The binder covered a broad surface of an IclR-ED domain-containing protein from a Chloroflexota bacterium: an exposed strand edge, the helices on either side of it, and neighbouring loops bearing arginines. All structures and binding outcomes here were computed, and experiments might show something different.

Target sequence: MPSPQVVRLFTVVGNRTPLHATGAGKALLANLPPARRDALLERLDLRGYTAHTIVDRGVLRRTLDEVREKGYALDDEEYDEGVRCVAVAVIAASGRDSANAAPVAALSISAPANRLSRQRCAELAPVLRRAAAELAEALRDQAGAPS

Starting binder sequence: HEPGIEIPARTPKGTYLVRAFVLDEETGVARLLTRSDVRAMVGESQWPRVVEIVRRLAAAVARVIEARDEADAQ

Structure prediction before any mutation:
């Protein structure tokens, strides 16, 4: 059955992807505490993967502010031409110190850009955010269990 | 190698990929989570809940995409 190979065109060998050029990466960065985010931004190599990659730290920082405000990140052909992603952070911290919460994960939907428009990404964002909130609940419920 | 949680949402125009990533702050990358990684994170008691969350997400993604394709077809 050849199904997983069709959907792997975005997978990097070693299962690592750049923080600045992917939806998941930007969702994770945007939701770090500001001091940790800024420290990390200073040492990232903002390599240009496509003509759309954000390679300026100032532009990236402003983009991350928007991501944090909107609650989702868009990878608009920035890592691979012809590929678009929408991603949200999974934040499991509750009540006590939410201002210092770092995301535990990011959840993303990706596809060829001709199948996943920017408008569809915006429409999927609330669906993805609901799934992320439910995953956060599952993680909080595990963390609350004894040992 | 397992590439991570990959749940294709199939539509007439192709496949969408649902994945989860963690920040590796020390090395400055996003690391793709496998099914085993997510299962370990949430624990066995919560794993069926996560499977259902992802299944519902994939179905919702397909519905959003299919509804738009039908509206835009003619």
């Amino acid at each position: 059955m050849p199904s997983p190979q069709v959907v792997r065109l975005f997978t990097v060998v070693g299962n690592r992807t750049p923080l600045h050029a992917t939806g998941a990466g930007k969702a994770l960065l945007a939701n770090l505490p500001p001091a940790r985010r800024d420290a990390l931004l200073e040492r990232l190599d903002l390599r240009g993967y496509t003509a759309h990659t954000i390679v300026d730290r100032g532009v990236l920082r402003r983009t991350l502010d928007e991501v944090r405000e909107k609650g989702y990140a868009l990878d608009d052909e920035e890592y691979d031409e012809g590929v678009r992603c929408v991603a949200v952070a999974v934040i499991a911290a509750s009540g006590r110190d939410s201002a210092n919460a770092a995301p535990v994960a990011a959840l993303s939907i990706s596809a060829p850009a001709n199948r996943l428009s920017r408008q569809r990404c915006a429409e999927l964002a609330p669906v993805l955010r609901r799934a992320a909130a439910e995953l956060a609940e599952a993680l909080r419920d595990q963390a609350g269990a004894p040992s | 190698h397992e590439p991570g949680i990959e749940i294709p949402a199939r539509t007439p125009k192709g496949t969408y990929l649902v994945r989860a990533f963690v920040l590796d702050e020390e090395t400055g990358v996003a690391r793709l989570l496998t099914r085993s990684d997510v299962r370990a994170m949430v624990g066995e008691s919560q794993w069926p809940r996560v499977v259902e969350i992802v299944r519902r997400l994939a179905a919702a993604v397909a519905r959003v995409i299919e509804a738009r394709d039908e509206a835009d077809a003619q």

In the starting model, Leu17, Arg19 and Phe21 of the binder's second strand paired through their backbones with target Ser110, Ser108 and Ala106. Binder Leu23 sat among target leucines, and the third strand followed the target loop from Asn15 to Thr17. The binder's second helix lay along the target helix running from Arg120 to Leu139. This design was the initial reference, meaning the best so far, on which each candidate was built and against which it was judged.

The first candidate combined Pro8Arg and Val29Thr. Binder Pro8, in the first strand, had no stable target contact, while Val29, in the third, rested against target Arg16. As a result of these swaps, predicted affinity was neither gained nor lost, and the reference stood. Binder Arg8 found no partner, whereas Thr29 added a hydrogen bond to target Arg16, as did binder Thr27. The new polar contacts may only have repaid the cost of displacing water.

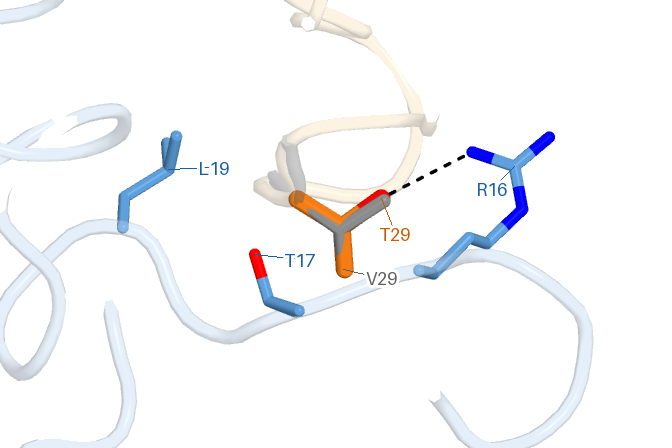
Val29Thr beside target Arg16, Thr17 and Leu19, with the old side chain gray, the new one orange and target residues blue. Here and below, any dashes link polar atoms that lie close in one sampled model; some don't hold up in repeat predictions, and the text doesn't count them.

Glu6Pro came together with Ala30Phe. Binder Glu6, in the first strand, grazed target Arg8 and Thr11, and Ala30, in the third, shared a backbone hydrogen bond with target Thr17. The pair left the binder's modelled hold looser than that of the reference. Pro6 made no lasting contact. Phe30 pressed against target Thr17, Leu19, Ala24, Gly25 and Leu28, but the backbone bond disappeared and the binder shifted. The ring may have been too bulky, although proline could also have distorted its strand.

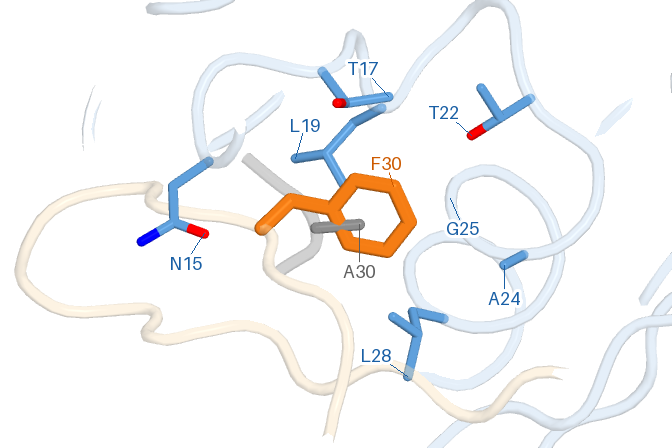
Ala30Phe among target Thr17, Leu19, Ala24, Gly25 and Leu28.

Pro8Arg was then paired with Thr27Asp, in the loop between the binder's second and third strands. Neither original residue touched the target consistently. The model rated this an upgrade to binding, and both swaps entered the reference. Asp27 formed a salt bridge with target Arg16, while binder Arg8 again had no steady contact. Charge pairing is the likelier explanation, but neither swap was tested alone.

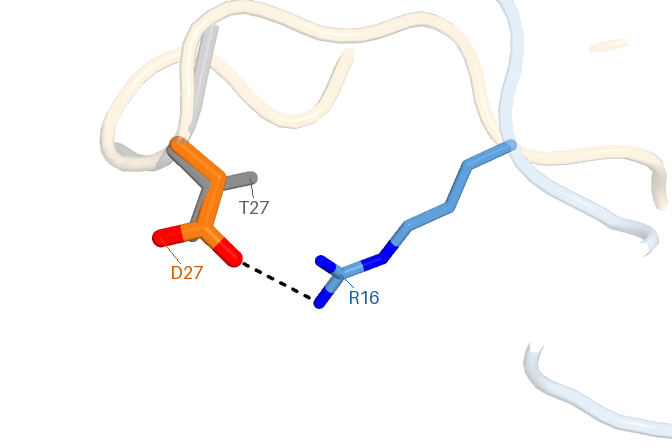
Thr27Asp beside target Arg16.

The next candidate carried Pro3Ile and Leu17Gln. Binder Pro3 lay in a loop without regular target contact, and Leu17 paired with the backbone of target Ser110. This variant was predicted to lose affinity. Ile3 remained unengaged and Gln17 kept the backbone bond, but neighbouring binder Thr15 and Tyr16 lost their hydrogen bonds to target Arg115. Glutamine may have unsettled this end of the strand, though the two swaps could not be separated.

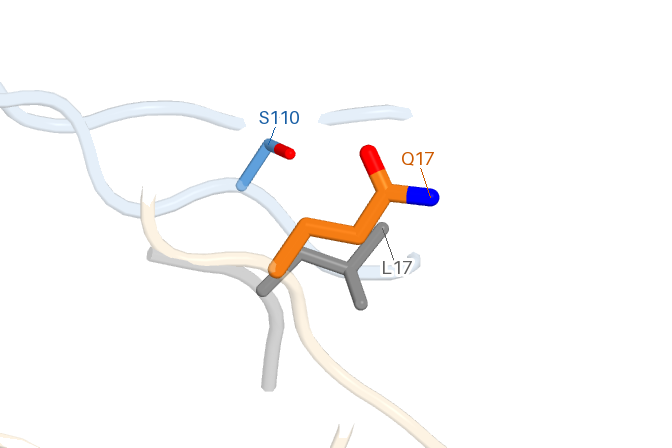
Leu17Gln beside target Ser110.

Arg31Met and Gln46Glu followed. In the binder's third strand, Arg31 leaned on target Arg16 despite their like charges, and in its second helix Gln46 touched target Ala138 and Gln142. For this pair, the model expected binding to hold, and the reference was unchanged. Met31 kept its contact without the repulsion, while Glu46 brought a negative charge close to target Asp141. Removing one unfavourable charge pairing and creating another may have cancelled out.

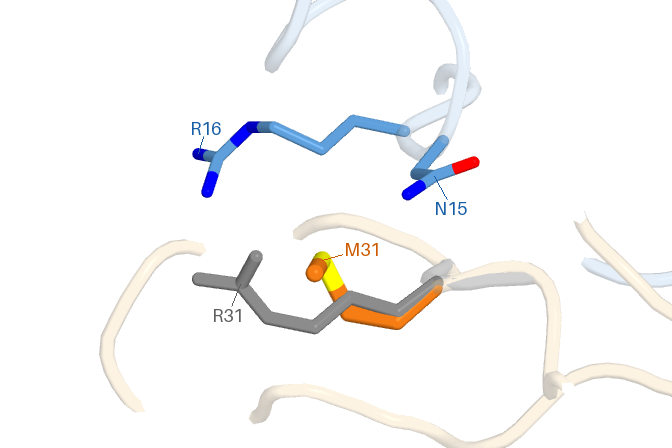
Arg31Met near target Asn15 and Arg16.

Val29Thr was next tried alone, replacing the binder valine that lay against target Arg16. As a result, computed affinity was lost. Thr29 again hydrogen-bonded to that arginine, but binder Tyr16 parted from target Leu116. Neither candidate containing Thr29 improved on its reference, suggesting that the hydroxyl offered no net advantage over valine's nonpolar surface.

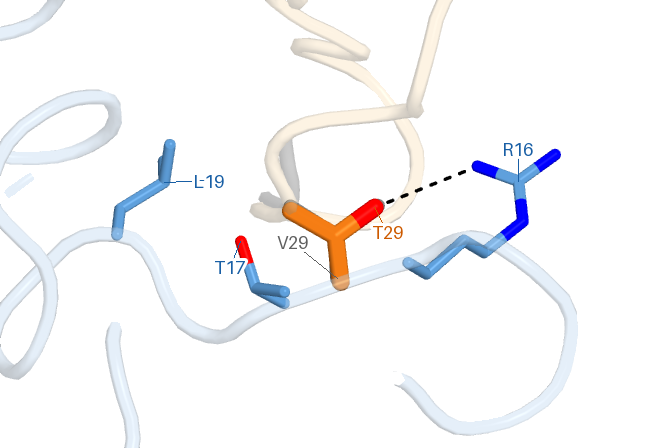
Val29Thr with target Arg16, Thr17 and Leu19.

Val22Phe enlarged a second-strand residue that only brushed target Leu28, Val104 and Ala105. It left the predicted hold on the target looser. Phe22 made the same glancing contacts, so the ring apparently found no pocket to reward its bulk. Elsewhere, binder Lys13 came near the like charge of target Arg120.

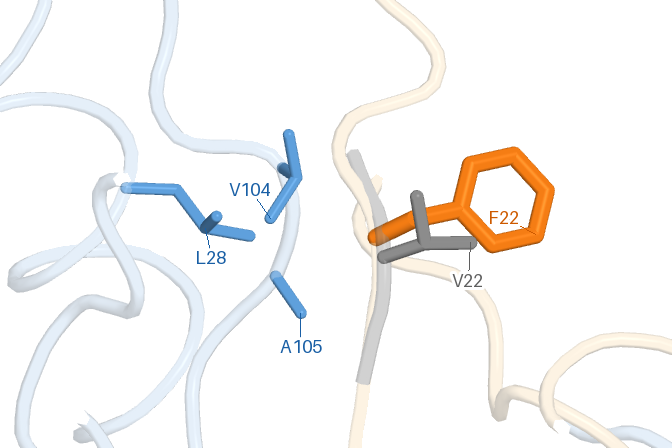
Val22Phe near target Leu28, Val104 and Ala105.

Ala20Val and Ile53Asn were made together. Binder Ala20, in the second strand, lightly touched target Ala106 and Leu107, while Ile53, in the second helix, lay against target Ala131 and Glu134. The prediction amounted to a downgrade in binding. Val20 packed against target Leu107, but Asn53 retained only the Glu134 contact, and binder Val50 lost target Leu135. Either crowding at the strand or poorer nonpolar packing between the helices could have been responsible.

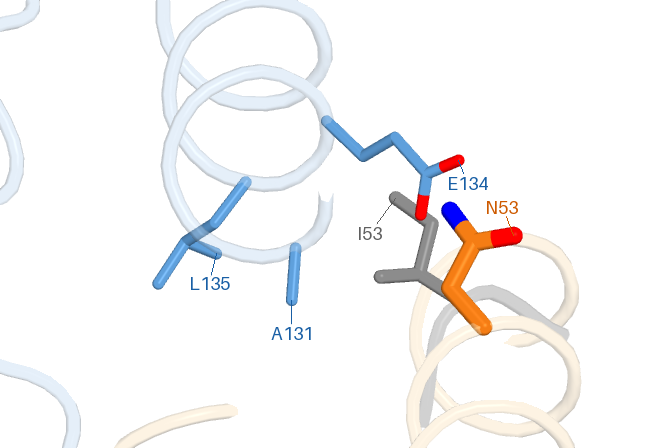
Ile53Asn facing target Ala131, Glu134 and Leu135.

Pro3His changed a loop residue near the binder's N-terminus that had no settled target contact. The variant was expected to lose affinity. His3 made no steady contact either. Farther away, binder Arg19 gained a hydrogen bond to target Ser110, and binder Thr15 lost its bond to target Arg115. These contacts did not clearly explain the result.

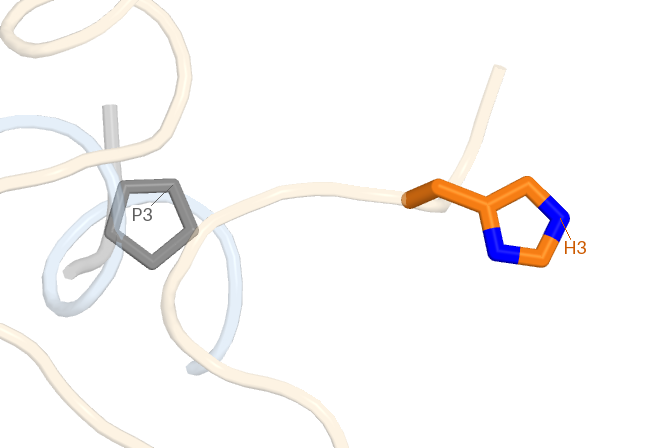
Pro3His, with the old binder laid onto the new pose and no target residue close enough to draw.

Ala30Asp placed an acid where the binder's third strand paired with the backbone of target Thr17. For this swap, the model expected binding to fall. Asp30 preserved the pairing, added hydrogen bonds to target Thr17, Thr22 and Gly25, and touched target Leu19. However, binder Arg68 and Asp69 lost their salt bridges to target Glu123 and Arg120. Burying a charge may have cost more than the new bonds returned; like the phenylalanine result, this suggested a site suited to a small, neutral residue.

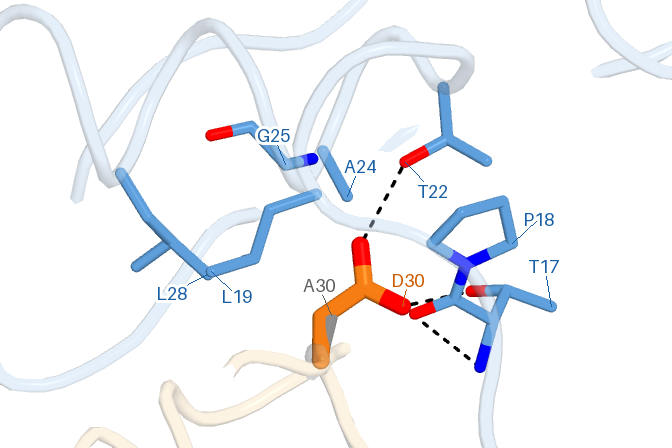
Ala30Asp among target Thr17, Leu19, Thr22 and Gly25.

Leu23Tyr altered the second-strand residue nestled against target Leu19, Leu28 and Leu32. It left the modelled grip looser than in the reference. Tyr23 kept those contacts and reached target Leu40, but binder Glu25 and Glu26 lost their backbone hydrogen bonds to target Arg43. The longer, polar-tipped side chain may have fitted poorly in this leucine patch and displaced the adjoining loop.

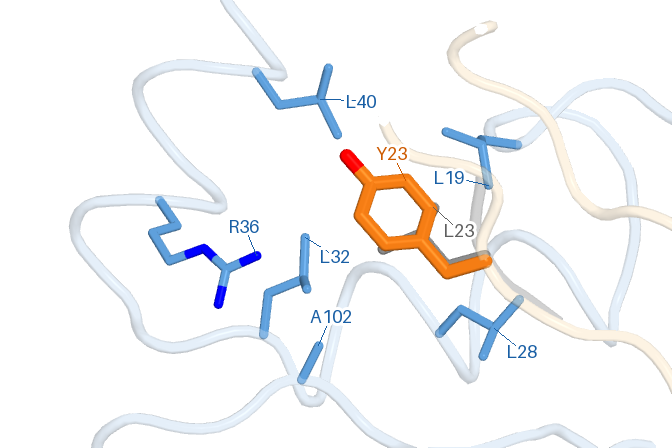
Leu23Tyr against target Leu19, Leu28, Leu32 and Leu40.

Ala20Val was then tested alone, at the binder alanine that skimmed target Ala106 and Leu107. The model treated it as a downgrade to binding. Val20 again met target Leu107, while binder Thr15, Tyr16 and Arg68 lost contacts with target Arg115, Leu116 and Glu123, respectively. Extra bulk here probably changed how the binder seated. This swap could thus have explained the earlier loss alongside Ile53Asn, whose own effect remained unknown.

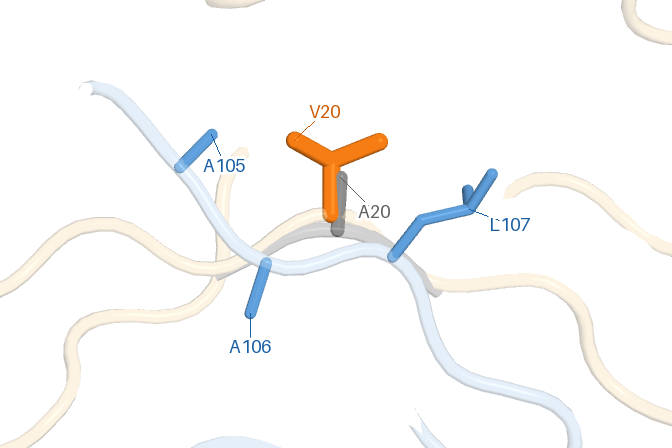
Ala20Val beside target Ala105, Ala106 and Leu107.

Leu23Phe put a ring without a hydroxyl in place of the binder leucine contacting target Leu19, Leu28 and Leu32. The variant was predicted to lose affinity. Phe23 extended those contacts to target Leu40 and Pro103, and the nearby loop kept its bonds. With both aromatics faring worse, ring size or shape seemed a better common explanation than the hydroxyl or loop displacement.

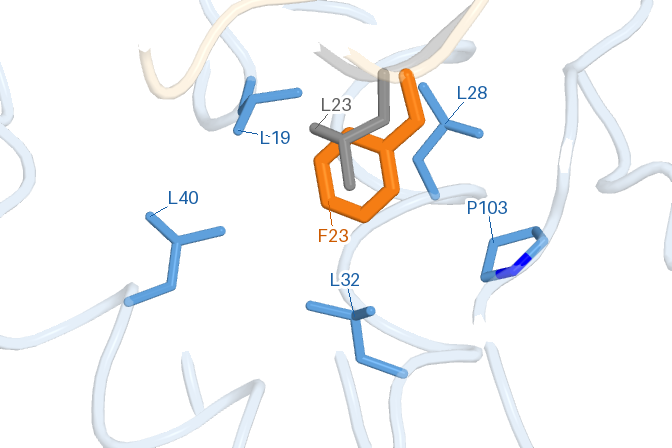
Leu23Phe among target Leu19, Leu28, Leu32, Leu40 and Pro103.

Ile7Glu introduced a charge at a first-strand position with no persistent target contact. As a result, predicted affinity was gained, and this candidate became the reference. Glu7 had no steady partner either, but binder Arg19 gained a hydrogen bond to target Ser110, and Val38 and Met41 of the binder's first helix settled against target Leu139. Binder Gln46 and Ile53 gave up some packing. The benefit was presumably indirect, and the contacts did not establish its cause.

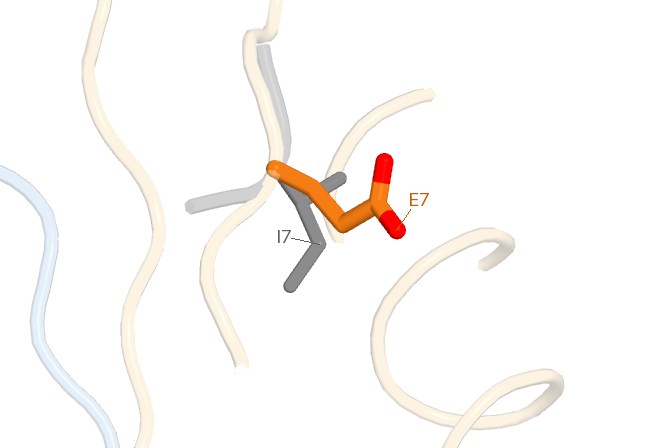
Ile7Glu, with no target residue near enough to be drawn.

Arg19Met replaced a second-strand residue that paired with the backbone of target Ser108 and also hydrogen-bonded to target Ser110. It left the computed hold far looser. Met19 kept the backbone pairing but lost the Ser110 bond, and binder Val38 and Ile53 came away from target Leu139 and Leu135. Arginine's polar tip probably helped position the binder in a way that methionine could not.

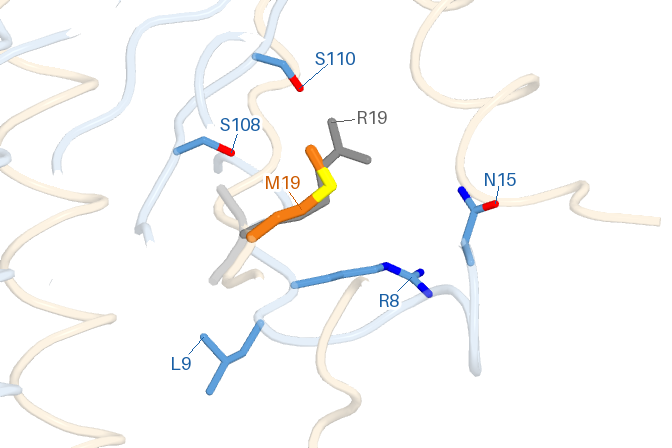
Arg19Met near target Arg8, Leu9, Asn15, Ser108 and Ser110.

Leu17Ile was combined with Ile53Glu. Binder Leu17 now touched target Leu9 as well as pairing with Ser110, and binder Ile53 rested on target Glu134 and Leu135. The combination was modelled as neutral for binding and was not carried forward. Ile17 kept the backbone bond and contacted target Phe10 instead of Leu9. Glu53 sat near the like charge of target Glu134, which lost its salt bridge to binder Arg56. Either both swaps were tolerated or one offset the other.

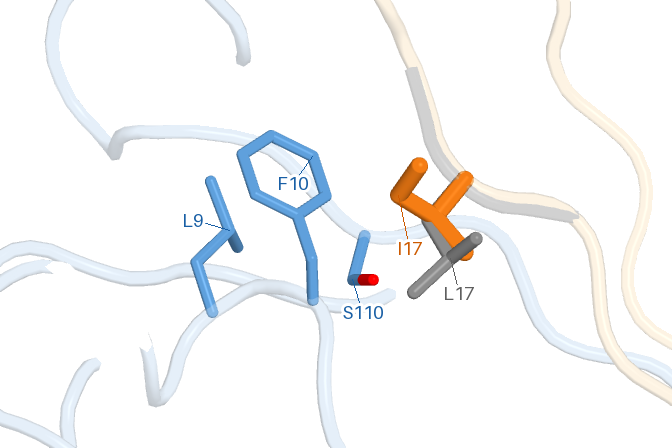
Leu17Ile beside target Leu9, Phe10 and Ser110.

His1Tyr came with Tyr16Asp. Binder His1 only grazed target Val13, while Tyr16, in the second strand, lay against target Ile109, Ala111, Arg115 and Leu116 and hydrogen-bonded to the Arg115 backbone. For this pair, the model expected binding to fall sharply. Tyr1 had no stable contact, and Asp16 scarcely reached target Arg8. The binder shifted, and its Leu17 and Arg19 lost their bonds to target Ser110. Replacing an aromatic anchor with a short acid was the probable cause, though that swap was not isolated.

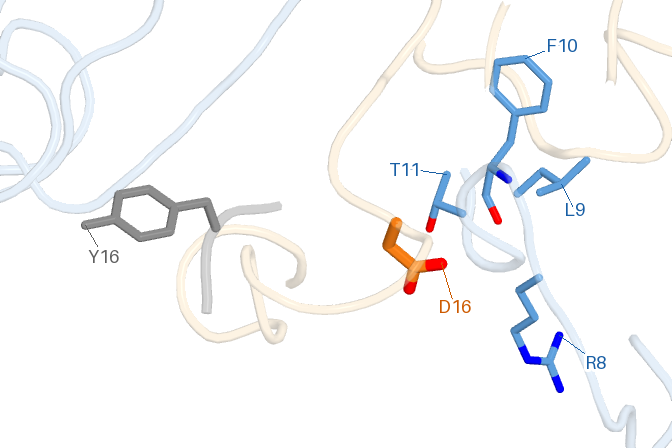
Tyr16Asp near target Arg8, Leu9, Phe10 and Thr11, with the old binder laid onto the new pose.

The best design overall carried Ile7Glu, Pro8Arg and Thr27Asp. It was predicted to bind far better than the starting binder, and its interface was modelled with confidence.

Final binder sequence: HEPGIEERARTPKGTYLVRAFVLDEEDGVARLLTRSDVRAMVGESQWPRVVEIVRRLAAAVARVIEARDEADAQ

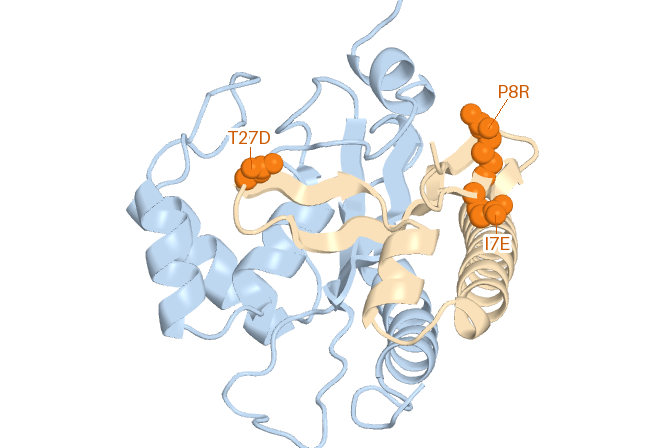
The whole final complex, with the target pale blue, the binder pale orange, and the Ile7Glu, Pro8Arg and Thr27Asp side chains as orange spheres.

The predictions favored a binder strand paired with target Ala106, Ser108 and Ser110. Along that strand, they preferred tyrosine at binder position 16, an aliphatic residue at 17, arginine at 19, alanine at 20 and leucine at 23, although the evidence at 16 and 17 came from paired swaps. Target Arg16 was met by binder acids Asp24 and Asp27 and by nonpolar Val29. The binder's helices supplied nonpolar side chains, including Met41, Val50, Leu57 and Val61, to target Leu124, Leu128, Leu135 and Leu139, bordered by salt bridges to target Arg120, Glu123 and Glu134. Glutamate was also favored at binder position 7, despite making no steady contact.

The predictions argued against aromatic rings at binder positions 22 and 23, enlarging the alanines at 20 and 30, threonine at 29, and giving up Tyr16, Arg19 or, for unclear reasons, Pro3. Added local contacts often came with weaker predicted binding, so the model favored preserving the close fit along the strands and placing charged residues at the edge of the interface or beyond it.